User: Here is the target, a bacterial acetyltransferase: MQVFIKEFNELSLDELYDILSLRNEVFIVEQNCAYEDCDGKDKFCYHVYYKEGKEIIAYARILKKGLSYEEVSIGRVIIKKPYRRKRLAFELMKNAIEFIQVSLKEDSIRLSSQVYAKGLYESLGFKEVSDEYLEDNIPHIEMIYNTKI

And the starting design, a 64-residue minibinder: SENEKILDDFLNQIKRFIDEEDSEFKKYIEKLRKIAENGSKEELEEGKKEMVEEFEDDLLQKRR

Predicted structure:
């Protein structure tokens, strides 16, 4: 399994297609939810993904400051169905966090978490910072990771 | 009961991310049902947390 982190312009056409195909498969087809997954932000992201051979099996995007929040953010987290049950989601998040801290030298990360998953984000070092709100009828909360307090 | 309502709400929140016919999910859901019937609210909350940890690759998926 190989780990890649590339800006949008560093992706090959095949890599971009495979990333968007995986997002379509998981977020729209598996979850049976029609929505516009390509939201105009992908061009301003670092794309984090795992490959097994030529296959992209896990993915997340790192959103630069000011794009969704003042802080850097992480979203579009996916483990491809056959590769689930191997604790890859936690590892993927740790790799993204490390890149933000070490390579981008950013102090803060903000994201939206399903409330039921709050404990996993707390284990990664995030703390809740908002009231609950609904997204797709699931309670969510904003959480922040700070390296400098 | 209050615990059974708490469990039903949790299962409703995660249902799009799981295959209801998957035997591992079924086993865990039955475990949580017994806790909801016979255990404390604290035991149920710990059980829900454990399920999310066990199935993080299925349940940590997020669009934002």

Where do they meet?

Model: The binder's third helix lies between a basic target loop, Arg84 to Arg87, and a hydrophobic patch around target Leu120. Its first helix covers target Tyr116, and its tail runs past target Arg76 toward Glu135. All structures and binding outcomes here are computed predictions, not laboratory measurements. Each round is compared with the baseline, the best design so far.

User: Binder Glu56, Arg63 and Arg64 form salt bridges with target Arg87, Asp136 and Glu135, respectively. If E56K+R63H+R64K were built, would it beat the baseline?

Model: Probably not; they are predicted to be about even, so the baseline stays. Lys56 puts a like charge beside target Arg87, and His63 loses its bridge but still rests against target Phe27, Cys33 and Tyr35. Lys64 keeps its bridge. The two lost charge pairs seem dispensable.

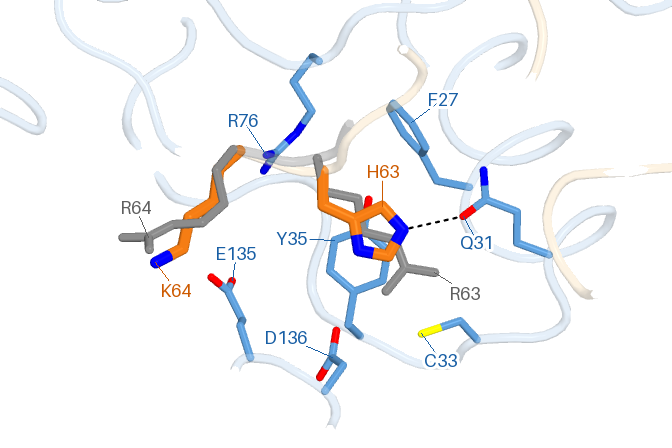
R63H+R64K near target Phe27, Tyr35, Glu135 and Asp136, with old side chains gray, new ones orange and target residues blue. Only one of the repeated predictions is pictured each time, with dashes for its possible hydrogen bonds; the description keeps to bonds found in a majority of the models.

User: Binder Ile14 touches target Tyr116, and the backbone of binder Gln61 hydrogen-bonds to target Gln114. Does I14F+Q61D weaken binding?

Model: Yes, predicted binding falls sharply. Phe14 finds no lasting contact, Asp61 bonds to target His140 instead, and binder Val52 loses its packing. Either replacement may have shifted how the binder sits.

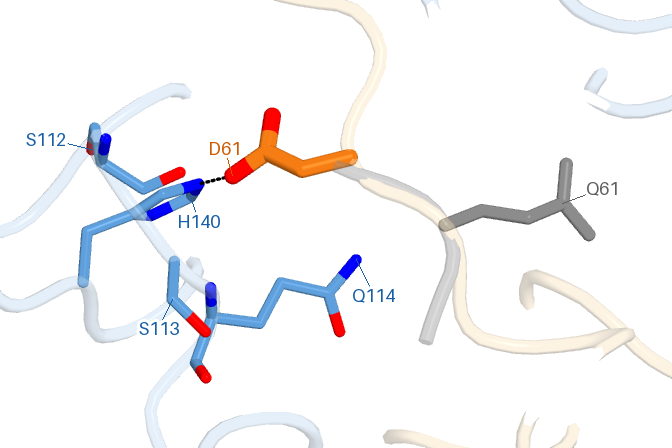
Q61D near target Gln114 and His140, with the old binder laid onto the new pose.

User: Binder Phe10 rests on target Tyr116, while Glu54 grazes target Arg87. Suppose someone swapped in F10E+E54K. Would that be an upgrade?

Model: No, a predicted downgrade. Glu10 still reaches target Tyr116, but a carboxylate probably suits that ring less than another aromatic does. Lys54 only brushes target Arg85, though its positive charge could contribute.

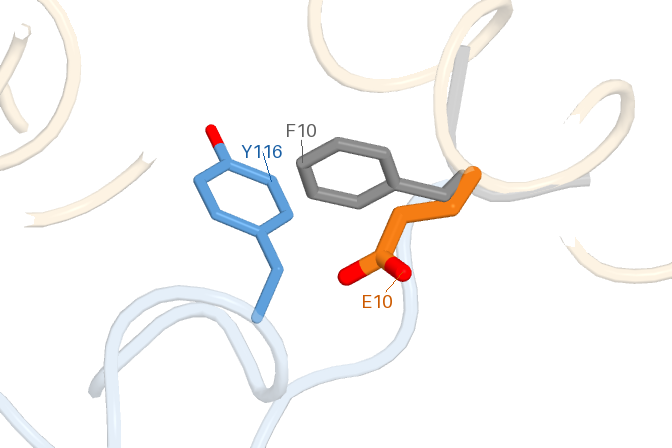
F10E beside target Tyr116.

User: Target Arg85 pairs with binder Glu24 and lies against binder Phe55. Is E24Q+F55S an upgrade or a downgrade?

Model: A downgrade, as modelled. Gln24 touches the arginine without a salt bridge, and Ser55 has no stable contact. Losing both the countercharge and the aromatic cover plausibly loosens the hold on this loop.

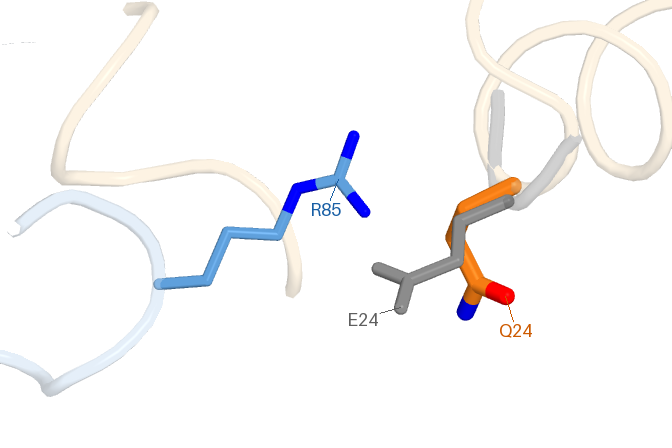
E24Q beside target Arg85.

User: Binder Glu53 touches target Leu120, next to the lightly engaged binder Glu54. Could you help me understand how E53D+E54P affects recognition?

Model: Predicted recognition suffers badly. The binder cannot be placed reliably, so there are no new contacts to interpret. Proline lacks a backbone amide hydrogen and aspartate is a poor helix former, so the third helix may be disrupted.

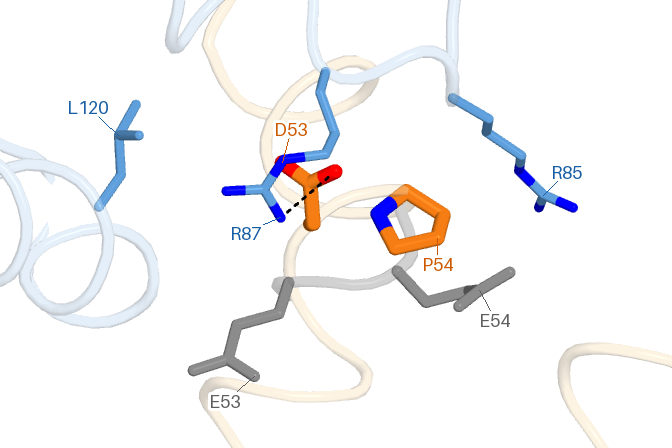
E53D+E54P with target Arg85, Arg87 and Leu120.

User: Binder Phe17 contacts target Gln31 and Ile138, and binder Asp57 hydrogen-bonds to the target backbone from Arg85 through Ala89. Would F17M+D57H, once built, outdo the baseline?

Model: Probably not; it is predicted to fall far short. No trustworthy arrangement emerges. A small carboxylate suits a loop lined with backbone amides, and histidine probably does not, though losing the Phe17 ring may also matter.

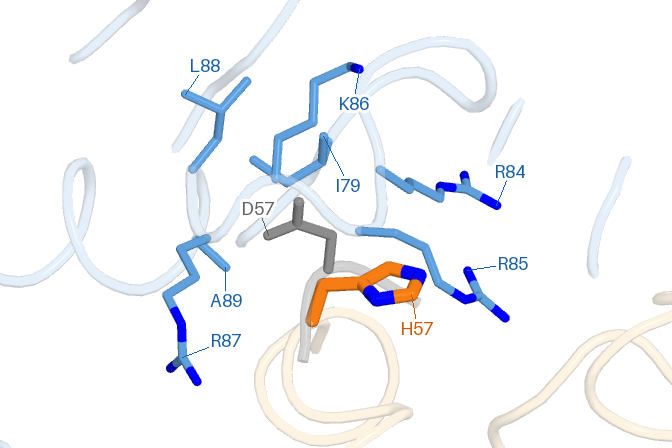
D57H with target Ile79 and Arg84 through Ala89.

User: Binder Leu60 sits among target Ala89, Leu120 and Tyr121, while binder Phe10 and Glu24 engage target Tyr116 and Arg85. Does F10L+E24K+L60F weaken binding?

Model: Yes, it is expected to. Phe60 additionally reaches target Met93 and Leu124, and binder Leu10 keeps the tyrosine contact, but Lys24 loses the salt bridge. The charge reversal may outweigh the added packing, or the ring may be too bulky.

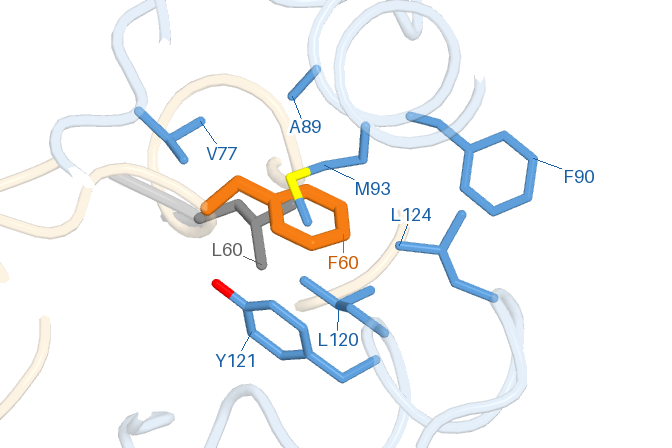
L60F among target Ala89, Met93, Leu120, Tyr121 and Leu124.

User: Binder Val52 touches target Tyr116 and Leu120, and binder Arg64 pairs with target Glu135. Would swapping in V52W+R64Y be an upgrade?

Model: No, a large computed downgrade. Trp52 meets target Gly119 instead of valine's partners, which suggests it is too big for that space. Tyr64 gives up the salt bridge and hydrogen-bonds to target Asp136.

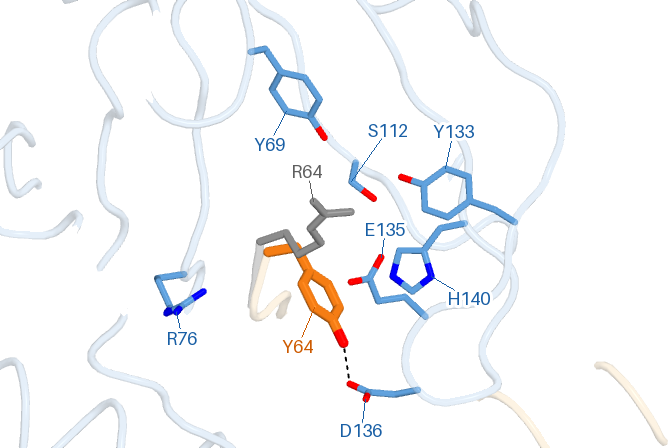
R64Y near target Arg76, Glu135 and Asp136.

User: Binder Glu53 touches target Leu120, Asp57 grips the target loop's backbone, and Arg64 bridges to target Glu135. Is E53T+D57A+R64M a step up or down?

Model: A step down in predicted binding. Ala57 still touches target Ile79 and Arg84 but loses the hydrogen bonds, a likely cost that is not isolated here. The backbone of binder Thr53 bonds to target Arg87, and Met64 moves to target Gly75.

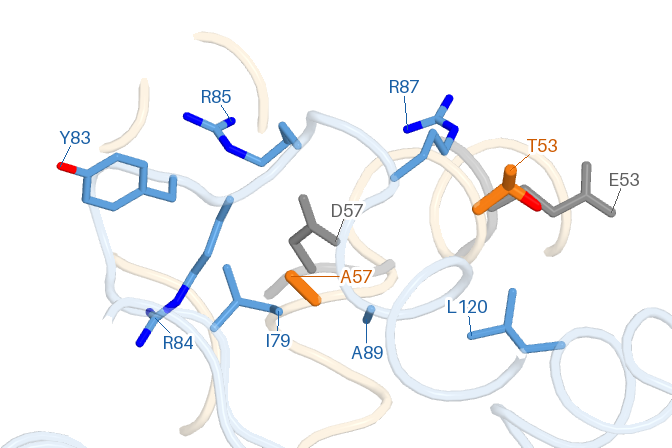
D57A+E53T near target Ile79, Arg84, Arg87 and Leu120.

User: Binder Ile14 and Val52 both contact target Tyr116, while Phe17 meets target Gln31 and Ile138. What does I14L+F17I+V52F do to recognition?

Model: It suffers greatly in the prediction. Ile17 and Phe52 lie against target Tyr116, but binder Leu14 scarcely reaches it and Phe10 loses it. Reshaping this cluster probably displaces the first helix, even though every replacement is hydrophobic.

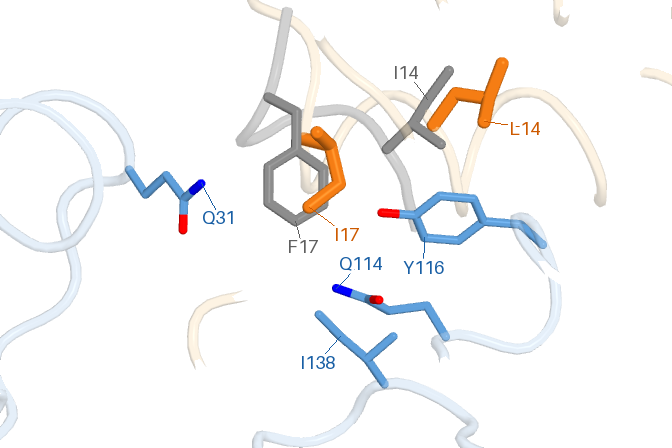
F17I+I14L near target Gln31, Tyr116 and Ile138.

User: Binder Phe25 touches target Arg85, Leu59's backbone bonds to target Tyr116, and Arg64 pairs with target Glu135. Assuming F25Y+L59M+R64H were built, would it bind better?

Model: Probably not; it is predicted to be roughly level, and is not kept. Tyr25 loses steady contact, Met59 leans on target Tyr116, and His64 hydrogen-bonds to target Glu135. Small gains and losses may cancel.

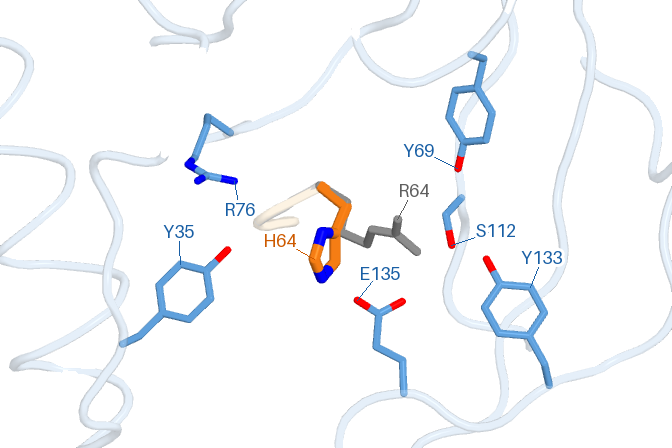
R64H near target Arg76, Tyr133 and Glu135.

User: Binder Asp58 forms a salt bridge with target Arg85, as Arg64 does with target Glu135, and Val52 spans target Tyr116 and Leu120. Does V52A+D58F+R64L weaken binding?

Model: Yes, severely, according to the prediction. Phe58 and Leu64 keep their neighbours but cannot pair with their charges, and Ala52 reaches only target Leu120. Hydrophobic contact seems a poor substitute at these charged sites, though the smaller Ala52 may share the blame.

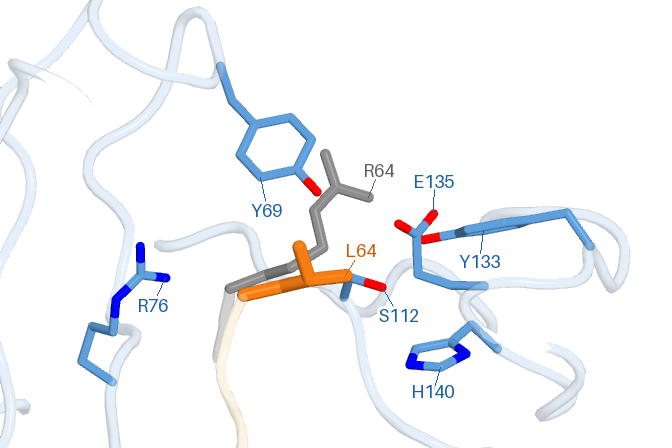
R64L near target Arg76, Glu135 and His140.

User: Binder Asp19 skims target Lys81, and Glu24 pairs with target Arg85. Suppose D19N+E24D went in. Is that an upgrade?

Model: No, the prediction is more of a wash, so the starting design remains the baseline. Asn19 stays marginal and Asp24 preserves the salt bridge, suggesting that either acid serves there.

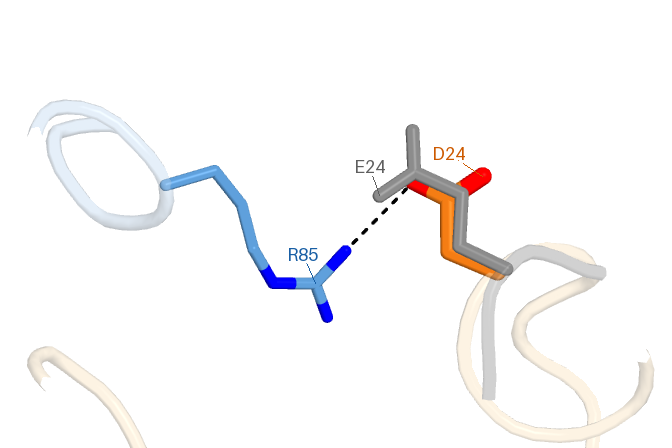
E24D beside target Arg85.

User: Binder Asp58 contacts target Arg84 and Arg85, and binder Leu60 nestles among target Ala89, Leu120 and Tyr121. Is D58E+L60M an upgrade or a downgrade?

Model: A predicted upgrade, and it becomes the baseline. Glu58 retains both arginine contacts and the salt bridge, while Met60 adds target Phe90 to leucine's partners. Flexible methionine may fit the pocket better, or the longer acid may ease the helix into place. Binder Glu24 loses its bridge, so that pair appears nonessential.

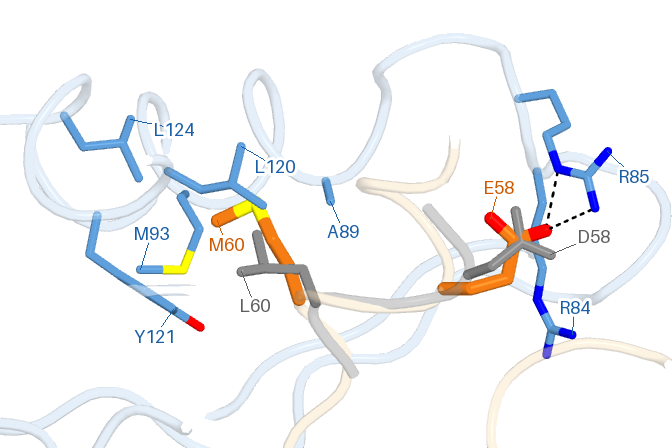
D58E+L60M near target Arg84, Arg85, Ala89, Leu120 and Tyr121.

User: In this baseline, binder Gln13 and Phe17 both touch target Tyr116 and Ile138, and binder Glu56 pairs with target Arg87. How would Q13W+F17Y+E56A affect recognition?

Model: Predicted recognition improves, and all three are carried forward. Trp13 and Tyr17 both hydrogen-bond to target Gln114, with the tryptophan also covering target Tyr116 and Ala117. Binder Ala56 tucks against target Phe90 and Leu120. Rings with polar groups probably suit this mixed surface, and alanine favors a helix, but the contributions cannot be separated.

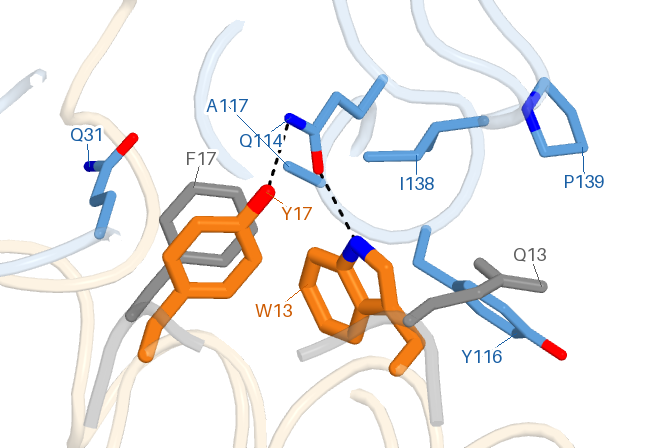
Q13W+F17Y near target Gln31, Gln114, Tyr116 and Ala117.

User: Binder Arg16 now rests on target Ile138, and Glu54 bridges to target Arg87. If R16N+E54M were made, would it beat the baseline?

Model: Probably not; their computed binding is about equal, so the baseline stands. Asn16 has no persistent partner and Met54 only grazes target Arg85, suggesting that the lost contacts add little.

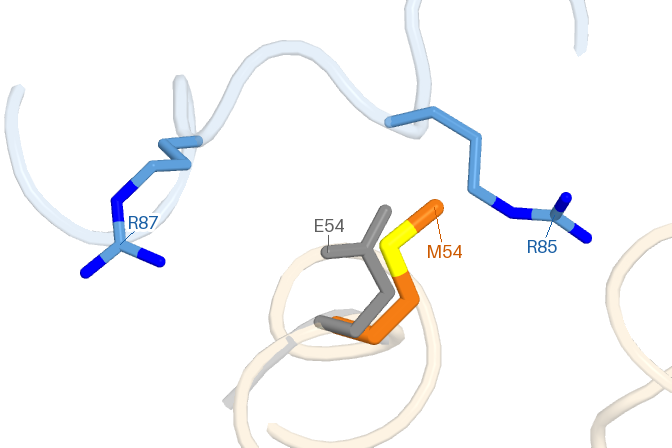
E54M near target Arg85 and Arg87.

User: Binder Gln61 now hydrogen-bonds to target Arg84, and Lys62 to the target backbone at Arg76, Val77 and Ser112. Does Q61T+K62Q weaken binding?

Model: No, it is predicted to strengthen it, and both replacements are kept. Thr61 touches target Ile78, bonds to the backbone of target Ile79, and uses its own backbone to bond to target Gln31. Gln62 keeps the backbone pairing with target Val77 and adds a bond to target Gln114. Together they may seat the tail more snugly.

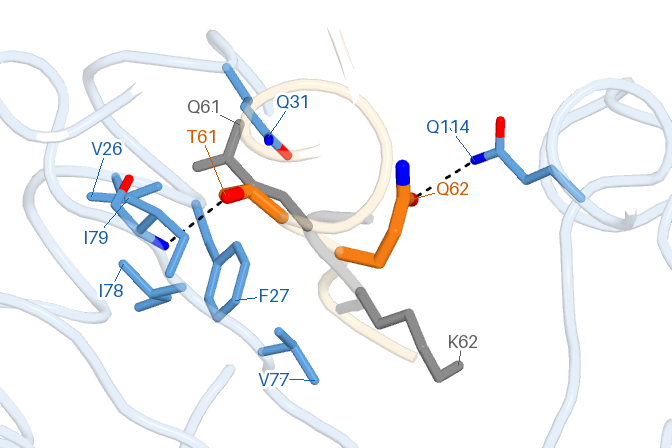
Q61T+K62Q near target Gln31, Val77, Ile78, Ile79 and Gln114.

User: Which design comes out best overall?

Model: The one carrying Q13W+F17Y+E56A+D58E+L60M+Q61T+K62Q. It is predicted to bind far better than the start, with a confidently modelled interface.

Its sequence is: SENEKILDDFLNWIKRYIDEEDSEFKKYIEKLRKIAENGSKEELEEGKKEMVEEFADELMTQRR

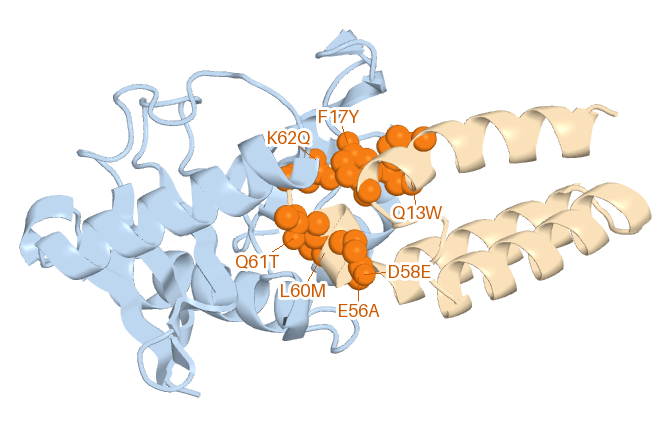
The final complex, with the target pale blue, the binder pale orange and side chains that differ from the start as orange spheres.

User: What does this target want from a binder?

Model: Replacements always came in groups, so preferences at single positions are inferences. At the target's basic loop, the predictions favor binder Asp57 to hold the backbone, with an acid at 58 and Phe55 against target Arg85. At the hydrophobic patch, they favor modest or flexible nonpolar binder residues: Val52, Ala56 and Met60.

On the binder's first helix, they favor Phe10 against target Tyr116 and hydrogen-bonding aromatics at 13 and 17 facing target Gln114. In the tail, they favor neutral polar Thr61 and Gln62, while arginine, lysine or histidine at 64 can partner target Glu135. Binder positions 16, 19 and 63 tolerate the replacements tried.

The predictions argue against proline in the third helix, bulky aromatics at 52, and giving up the acids at 57 or 58. Extra hydrophobic contact alone is no guarantee of better predicted binding.